# Side-chain changes in a minibinder against a bacterial acetyltransferase

A tryptophan offers its broad ring from a loop of this bacterial acetyltransferase. Around it, the site holds a second tryptophan, several valines and a mix of polar and charged side chains, all in loops. The binder is a helical miniprotein of 77 residues.

Target sequence: MLRLFGAKIGKNVVIRPSVKITYPWKLTVGDYAWVGDDAVLYTLGEINIGAHAVISQKGYLCTGSHDYTSAHFDINAAPIVIGEKCWLATDVFVAPGVTIGHGTVVGARSSVFKSLPANAICRGNPAVVTRQRVQKVTP

Starting binder: HSEEEMERKLMYAYVFVMHVIFGDMDDEDLRRLGEEYLRIIAGNPEYRRKLRDAVEFYVEDDPEKLEKLEEILREYG

Predicted structure:
């Protein structure tokens, strides 16, 4: 269904039924990615979700807003990129223009206002790196 | 019973297990489907291993969460 509206959706993707997508043609989702219930993909700008990434329940990827203080209500948008194998836990907010590097985990209810490095554990409002991930065997 | 169908069931089982371990399951449909698919996945040795590997990637060395993962695999396998 989303592909009929121009979204680029990989194979074996799960986008739960309650997910809200503003402009589907600005959405790209890699193979095996998951977008959980009540998430909002606010695609005023482009959103790219990497393969195997998980956006948990109530995630909010916000690529922009209308400028309500402007006489013309201008739209300000910047793209969001979620790297492969990222895990964004419940109720994570992601601001316009943010790139989250591959394999990074963002803790529940965090607000991500700046790009995050790969393979990190991040949390908070604003989200910060709390630990680098160390794995003996990478999947 | 195709490889694609098993991979999709693996995704549901995996997300279900992750939500149980990290404590945020609140979707009745996801819970029901996740439990159903977990029994199928955990009962297949190849896919049981894939599930374990995928979850362990995020659990890392946390002994409490590793024990929870083993508990789940024992219950549903």

Every structure here is a prediction, and every effect on binding is computed rather than measured.

At the start, binder helix 1 lies across the target's Trp34 and Trp87, the following loop reaches the target's Gln57 and Thr90, and helix 3 meets its Lys85 and Arg133. Each mutant is made from the best design so far and compared with it, and its changes are kept only if it ranks higher.

## Asp24Glu

Carrying Asp24Glu, the binder is predicted to bind less well than the starting design. Asp24, in the binder's loop, rests against target Thr90, hydrogen-bonds to it and makes a backbone hydrogen bond with target Gln57. The mutant has no reliable placement on the target. Glutamate keeps the charge but adds a methylene, which suggests that reach matters here.

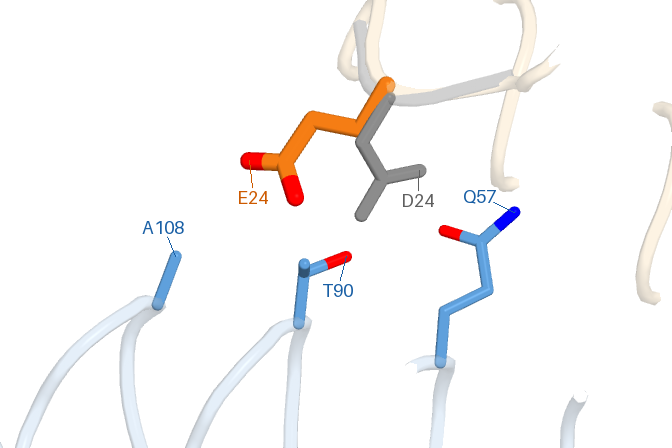
Asp24Glu laid onto the earlier pose, with the old side chain gray, the new one orange and target Gln57, Thr90 and Ala108 blue. The close-ups each come from a single predicted structure, whose polar contacts are dashed; the text counts only contacts that most of the models share.

## Met11Asn and Val15Asp

Together, Met11Asn and Val15Asp push predicted binding sharply downward. On binder helix 1, Met11 lies against target Asn12, Val14 and Tyr32, and Val15 against target Trp34. With both made polar, no convincing complex emerges. Lost hydrophobic cover is a likely cause, though this mutant alone cannot divide the blame.

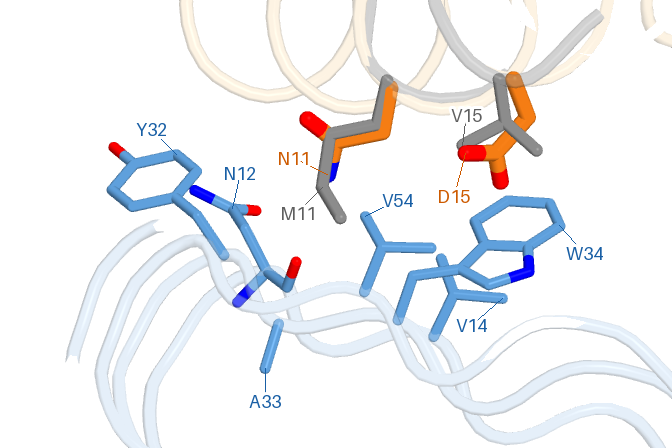
Met11Asn and Val15Asp laid onto the earlier pose, near target Asn12, Val14, Tyr32 and Trp34.

## Val15Trp

The Val15Trp mutant is expected to bind the target far worse. The binder's small valine fits against target Trp34, whereas with tryptophan its position becomes uncertain. The side chain is still hydrophobic, so the trouble is probably too much bulk between helix and target.

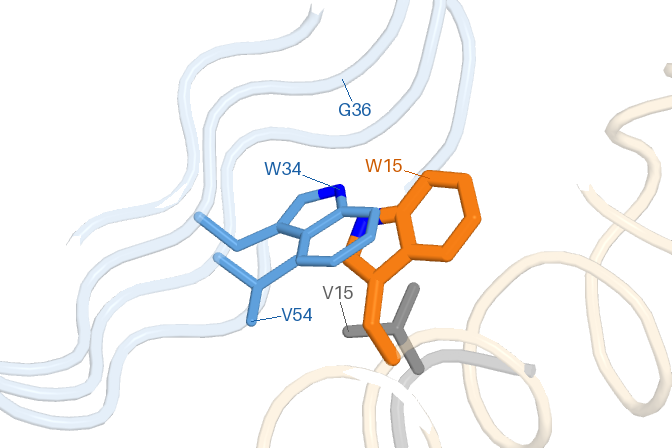
Val15Trp laid onto the earlier pose, beside target Trp34, Gly36 and Val54.

## Val15Asp

With Val15Asp alone, modelled binding is impaired, and the binder cannot be placed reliably. A carboxylate is costly to take out of water and presumably makes a poor partner for target Trp34. The loss is smaller than when Met11Asn comes with it, implying that the Met11 change does harm of its own.

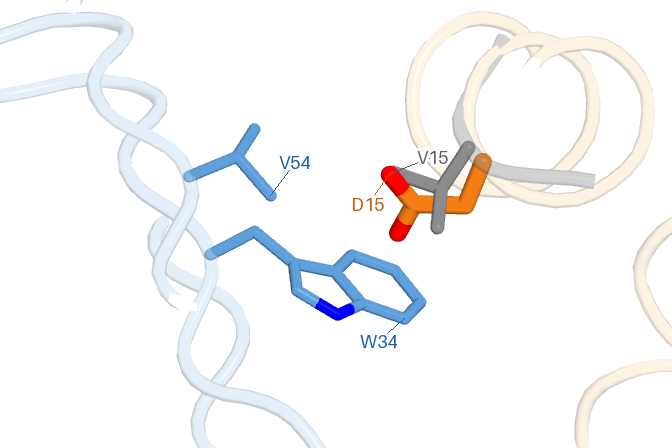
Val15Asp laid onto the earlier pose, beside target Trp34 and Val54.

## Asp24Leu and Phe57Val

Asp24Leu and Phe57Val drive computed binding far down, leaving no dependable pose. Leucine cannot form the side-chain hydrogen bond that binder Asp24 makes with target Thr90. On helix 3, valine offers much less surface than Phe57, which leans on target Arg133 and makes a backbone hydrogen bond to it. Either change, or both, could be responsible.

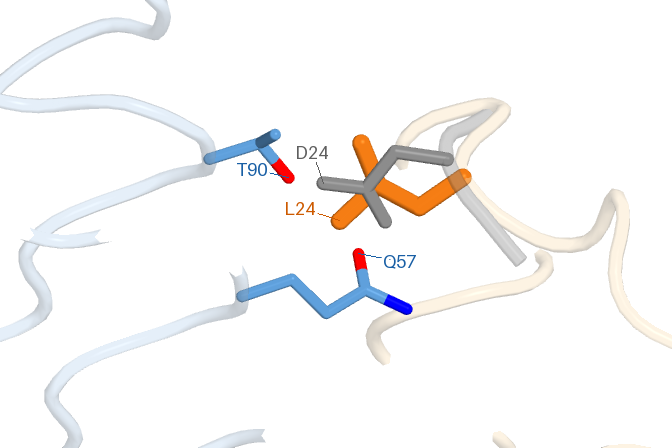
Asp24Leu laid onto the earlier pose, beside target Gln57 and Thr90.

## Met18Trp

The Met18Trp mutant binds far worse in the prediction. Met18, on binder helix 1, lies against target Trp87, and the mutant yields no trustworthy arrangement. A flexible methionine can mould itself to a ring, while a rigid indole may simply not fit.

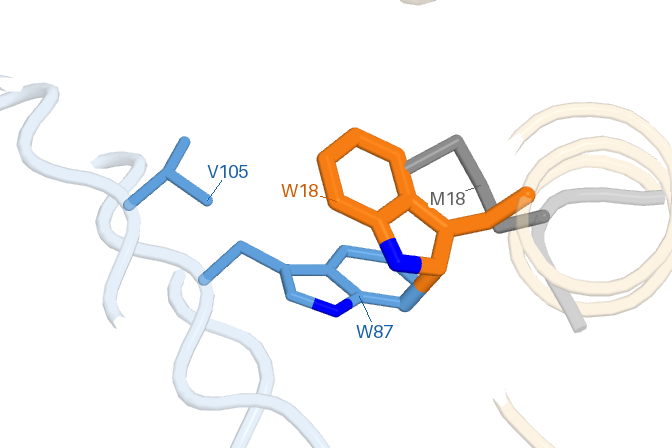
Met18Trp with target Trp87 and Val105.

## Arg8Lys

Carrying Arg8Lys, the binder is greatly impaired in predicted binding. Arg8, on helix 1, only grazes target Val13 and Val14, and lysine keeps its charge, yet the complex becomes uncertain. The contacts do not explain so large an effect.

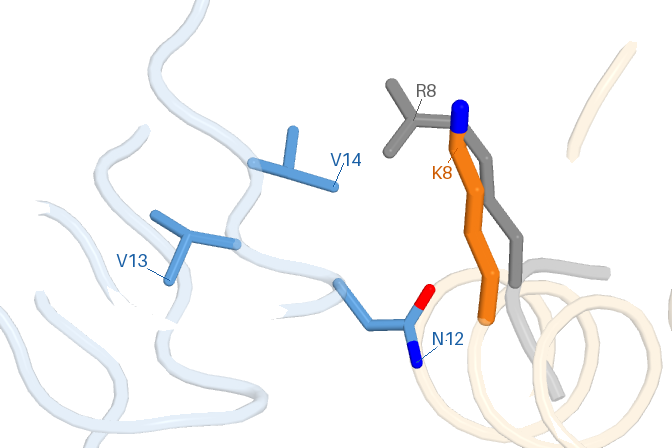
Arg8Lys with target Asn12, Val13 and Val14.

## Asp29Arg

Asp29Arg pushes predicted binding strongly upward. The aspartate on binder helix 2 merely brushes target Arg16. Arginine lies against target Asp37 and forms salt bridges with Asp37 and Asp38, so the gain plausibly comes from giving an acidic patch a long, positive partner.

Helix 1 gains contacts too: binder Tyr12 now touches and hydrogen-bonds to target Arg16, and binder Val15 reaches target Trp87. This mutant becomes the best design so far, and Arg29 is carried forward.

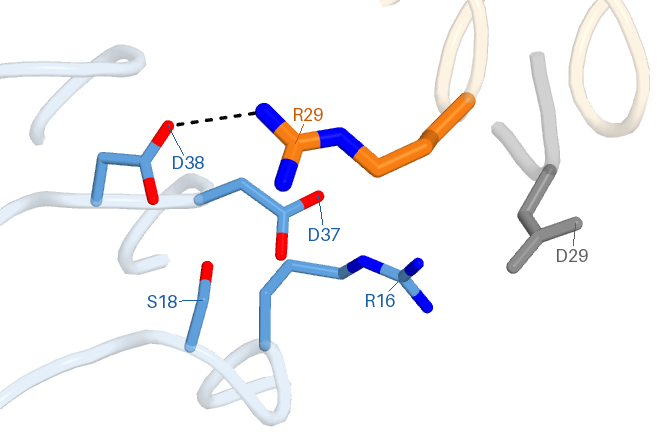
Asp29Arg with target Arg16, Ser18, Asp37 and Asp38.

## Asp24His

The Asp24His mutant is predicted to bind far worse than the Arg29 design. In that design, binder Asp24 hydrogen-bonds to both the side chain and the backbone of target Thr90. Histidine leaves the binder without a credible placement. As with glutamate and leucine, it seems unable to reproduce the close fit of a short carboxylate.

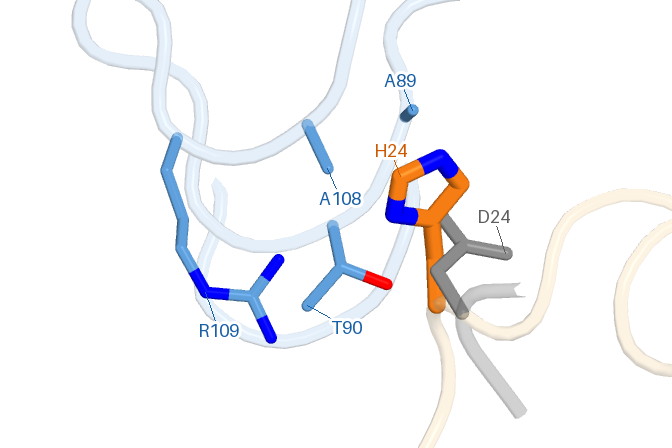
Asp24His laid onto the earlier pose, near target Ala89, Thr90, Ala108 and Arg109.

## Leu30Tyr

With Leu30Tyr, computed binding is weaker than in the best design so far. Leu30, on binder helix 2, sits against target Trp34, while tyrosine gives up that contact and only skims target Arg16. Nearby, binder Asp26 loses its salt bridge to target Arg109, and binder Asp27 comes away from target Gln57. The larger ring apparently cannot take leucine's place and disturbs the adjoining loop.

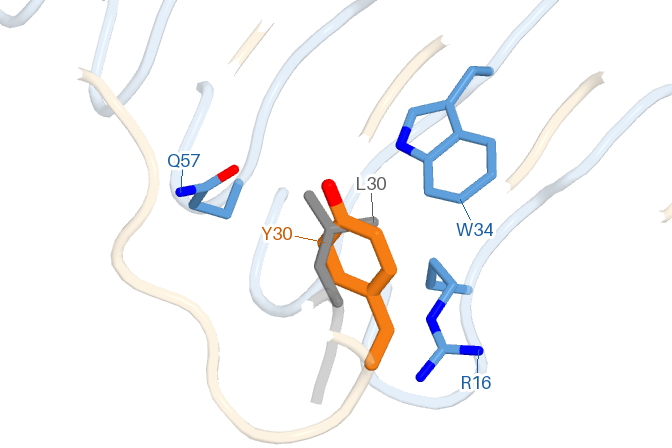
Leu30Tyr with target Arg16, Trp34 and Gln57.

## Phe22Trp and Met25Leu

Phe22Trp and Met25Leu together move predicted binding upward. Position 22, on binder helix 1, makes no lasting target contact with either ring. In the loop, Leu25 just reaches target Gln57, where methionine has no consistent partner. Elsewhere, binder Phe57 gains contact with target Gln135, and binder Asp26 loses a hydrogen bond to target Gln57.

These shifts do not clearly explain the gain, and neither change can be credited alone. An effect on the binder's own shape is possible. Both changes join Arg29 in the best design so far.

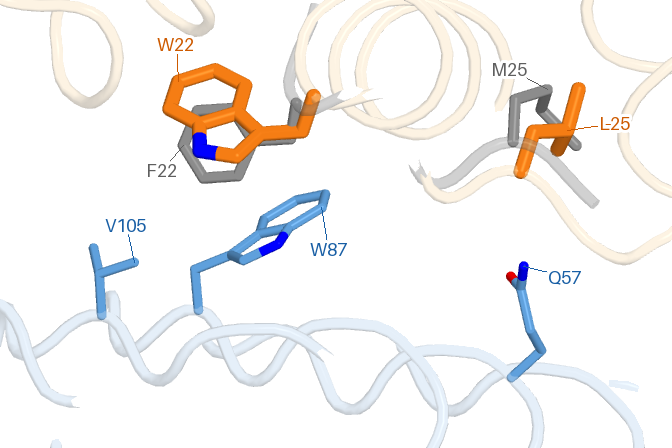
Phe22Trp and Met25Leu with target Gln57, Trp87 and Val105.

## Leu25Gln and Tyr58Ile

The mutant with Leu25Gln and Tyr58Ile is expected to bind far worse. Binder Gln25 gains a backbone hydrogen bond to target Gln57. On helix 3, Ile58 still touches target Trp87 and Val105, but lacks tyrosine's contact with Lys85 and its hydrogen bond to that residue's backbone. Binder Tyr12 also lets go of target Arg16. The missing hydroxyl at position 58 is a reasonable suspect, although the changes are not separated.

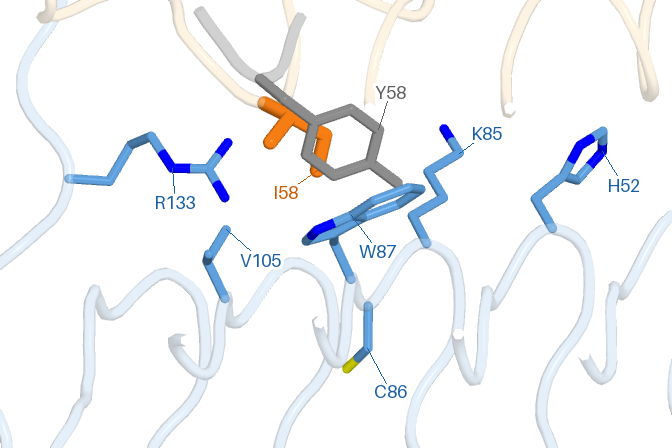
Tyr58Ile with target Lys85, Trp87, Val105 and Arg133.

## Leu30Asp

Carrying Leu30Asp, the binder is severely impaired in modelled binding. It loses leucine's contact with target Trp34 and puts a negative charge near target Asp37. The salt bridge from binder Asp26 to target Arg109 also goes, though binder Phe57 picks up target Lys136. Repulsion on top of lost packing may be why aspartate costs more than tyrosine here.

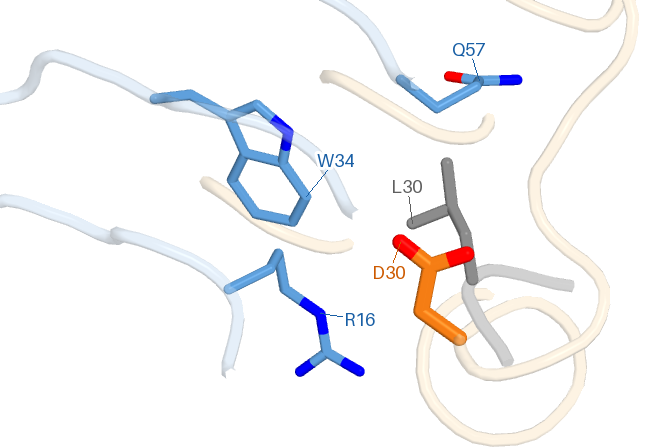
Leu30Asp with target Arg16, Trp34 and Gln57.

## Tyr12Arg and His19Glu

Tyr12Arg and His19Glu send predicted binding steeply downward, with no well-defined complex. On binder helix 1, Tyr12 lies against target Val14, Arg16 and Trp34 and hydrogen-bonds to Arg16. His19 touches target Trp87 and hydrogen-bonds to Ser56 and Gln57. Each ring combines packing with polar bonding, which a flexible charged chain probably cannot match. Their separate shares of the loss are unknown.

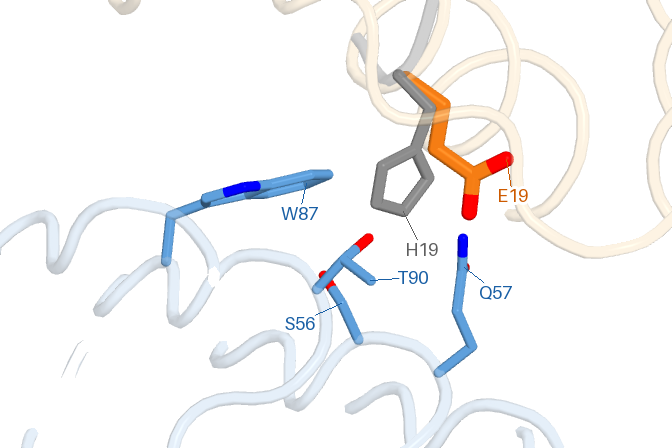
His19Glu laid onto the earlier pose, near target Ser56, Gln57, Trp87 and Thr90.

## Asp27Thr and Arg29Tyr

The mutant with Asp27Thr and Arg29Tyr is computed to bind far worse. In the binder's loop, Thr27 removes a like charge near target Asp37 but also gives up contact with target Gln57. Binder Tyr29 touches and hydrogen-bonds to target Asp37, yet cannot form the salt bridges to Asp37 and Asp38. Losing that charge pairing probably contributes, though the loop change may too.

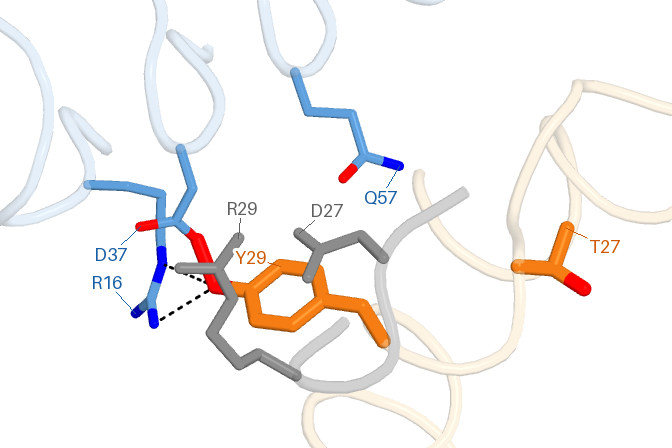
Arg29Tyr and Asp27Thr, with the old binder laid onto the new pose, near target Arg16, Asp37 and Gln57.

## Arg29Gln

With Arg29Gln, predicted binding falls below that of the best design so far. Glutamine hydrogen-bonds to target Arg16 instead of pairing with Asp37 and Asp38, and binder Asp26 loses its salt bridge to target Arg109. This single change supports the inference that position 29 needs positive charge, beyond an ability to form hydrogen bonds.

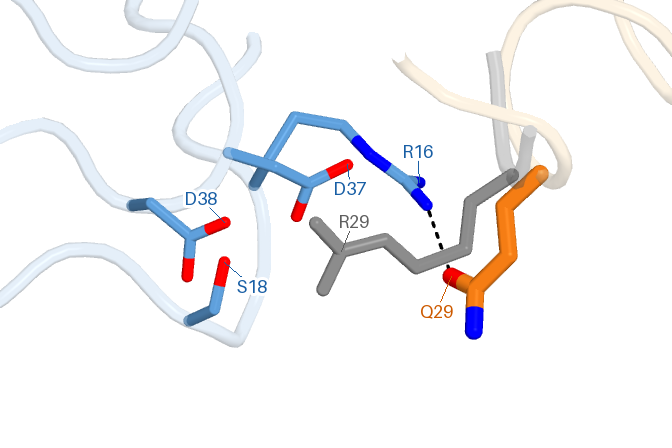
Arg29Gln with target Arg16, Ser18, Asp37 and Asp38.

## Met11Ile

Met11Ile pushes modelled binding downward. Isoleucine keeps contact with target Asn12 and Tyr32 but misses Val14. Farther along, binder His19 loses its hydrogen bond to target Gln57, and binder Asp24 loses part of its hold on target Thr90. Like asparagine, isoleucine is shorter than methionine, and it may alter how helix 1 sits.

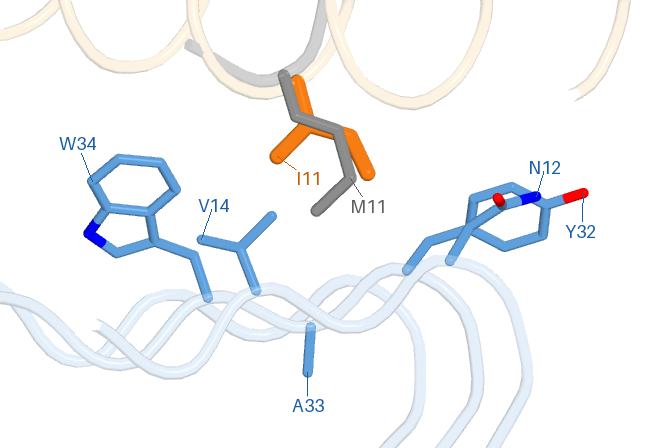
Met11Ile with target Asn12, Val14, Tyr32 and Trp34.

## Arg8Gln and Tyr58Met

The mutant with Arg8Gln and Tyr58Met is predicted to bind far worse. Binder Gln8 settles against target Val14, while Met58 trades tyrosine's contacts with target Lys85, Trp87 and Val105 for Arg133. Binder Phe57 in turn stops resting on target Lys85 and Arg133. A disrupted helix 3 contact is a plausible cause, but position 8 is itself sensitive, so neither change can be singled out.

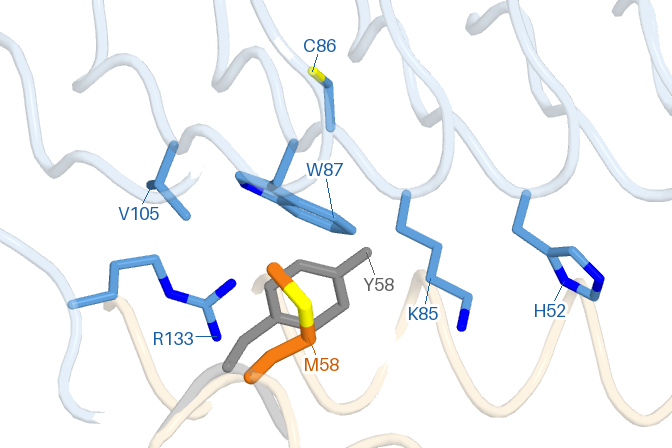
Tyr58Met with target Lys85, Trp87, Val105 and Arg133.

## Asp27Pro

Carrying Asp27Pro, the binder is heavily impaired in computed binding and has no reliable pose. Binder Asp27 touches target Gln57 but sits near target Asp37, so removing its charge might look helpful. Proline, however, restricts the backbone and removes an amide hydrogen, which may distort the loop. As with threonine, aspartate's own contact may also be missed.

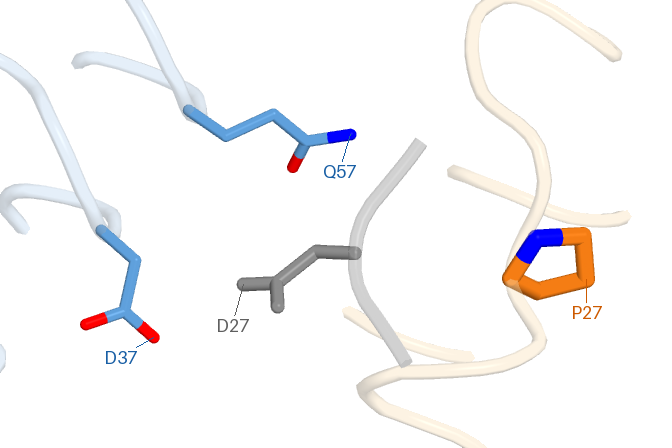
Asp27Pro laid onto the earlier pose, near target Asp37 and Gln57.

## The resulting design

The best design overall carries Phe22Trp, Met25Leu and Asp29Arg. It is predicted to bind far better than the start, and its interface is modelled with confidence.

Final binder: HSEEEMERKLMYAYVFVMHVIWGDLDDERLRRLGEEYLRIIAGNPEYRRKLRDAVEFYVEDDPEKLEKLEEILREYG

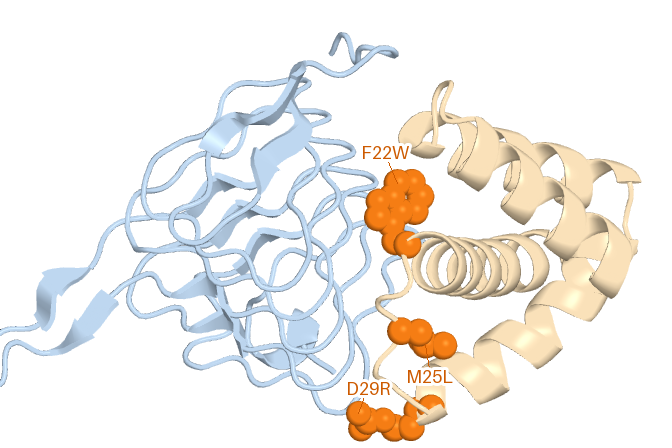
The whole final complex, with the target pale blue, the binder pale orange and the side chains that differ from the start as orange spheres.

## What this target wants from a binder

The predictions favor closely fitted hydrophobic cover for target Trp34 and Trp87. On the binder, that means a small valine at 15, a flexible methionine at 18 and leucine at 30, with Met11 extending the patch to target Val14 and Tyr32. Binder Tyr12, His19 and Tyr58 add rings that both pack and hydrogen-bond, and Phe57 lies along target Arg133, although these positions are changed only in pairs of changes. Binder Tyr14 against target Trp87, and the salt bridges from binder Asp26 and Glu60, also belong to the modelled interface but are untested.

Among the polar contacts, the predictions favor arginine at binder position 29, facing target Asp37 and Asp38, and a short aspartate at 24, facing target Thr90. They also prefer binder Trp22 and Leu25 as a pair, and Arg8 over lysine, for reasons the contacts leave open. They argue against oversized rings at binder positions 15, 18 and 30, negative charge at 15, 29 or 30, proline at 27, and the assumption that a conservative swap is safe.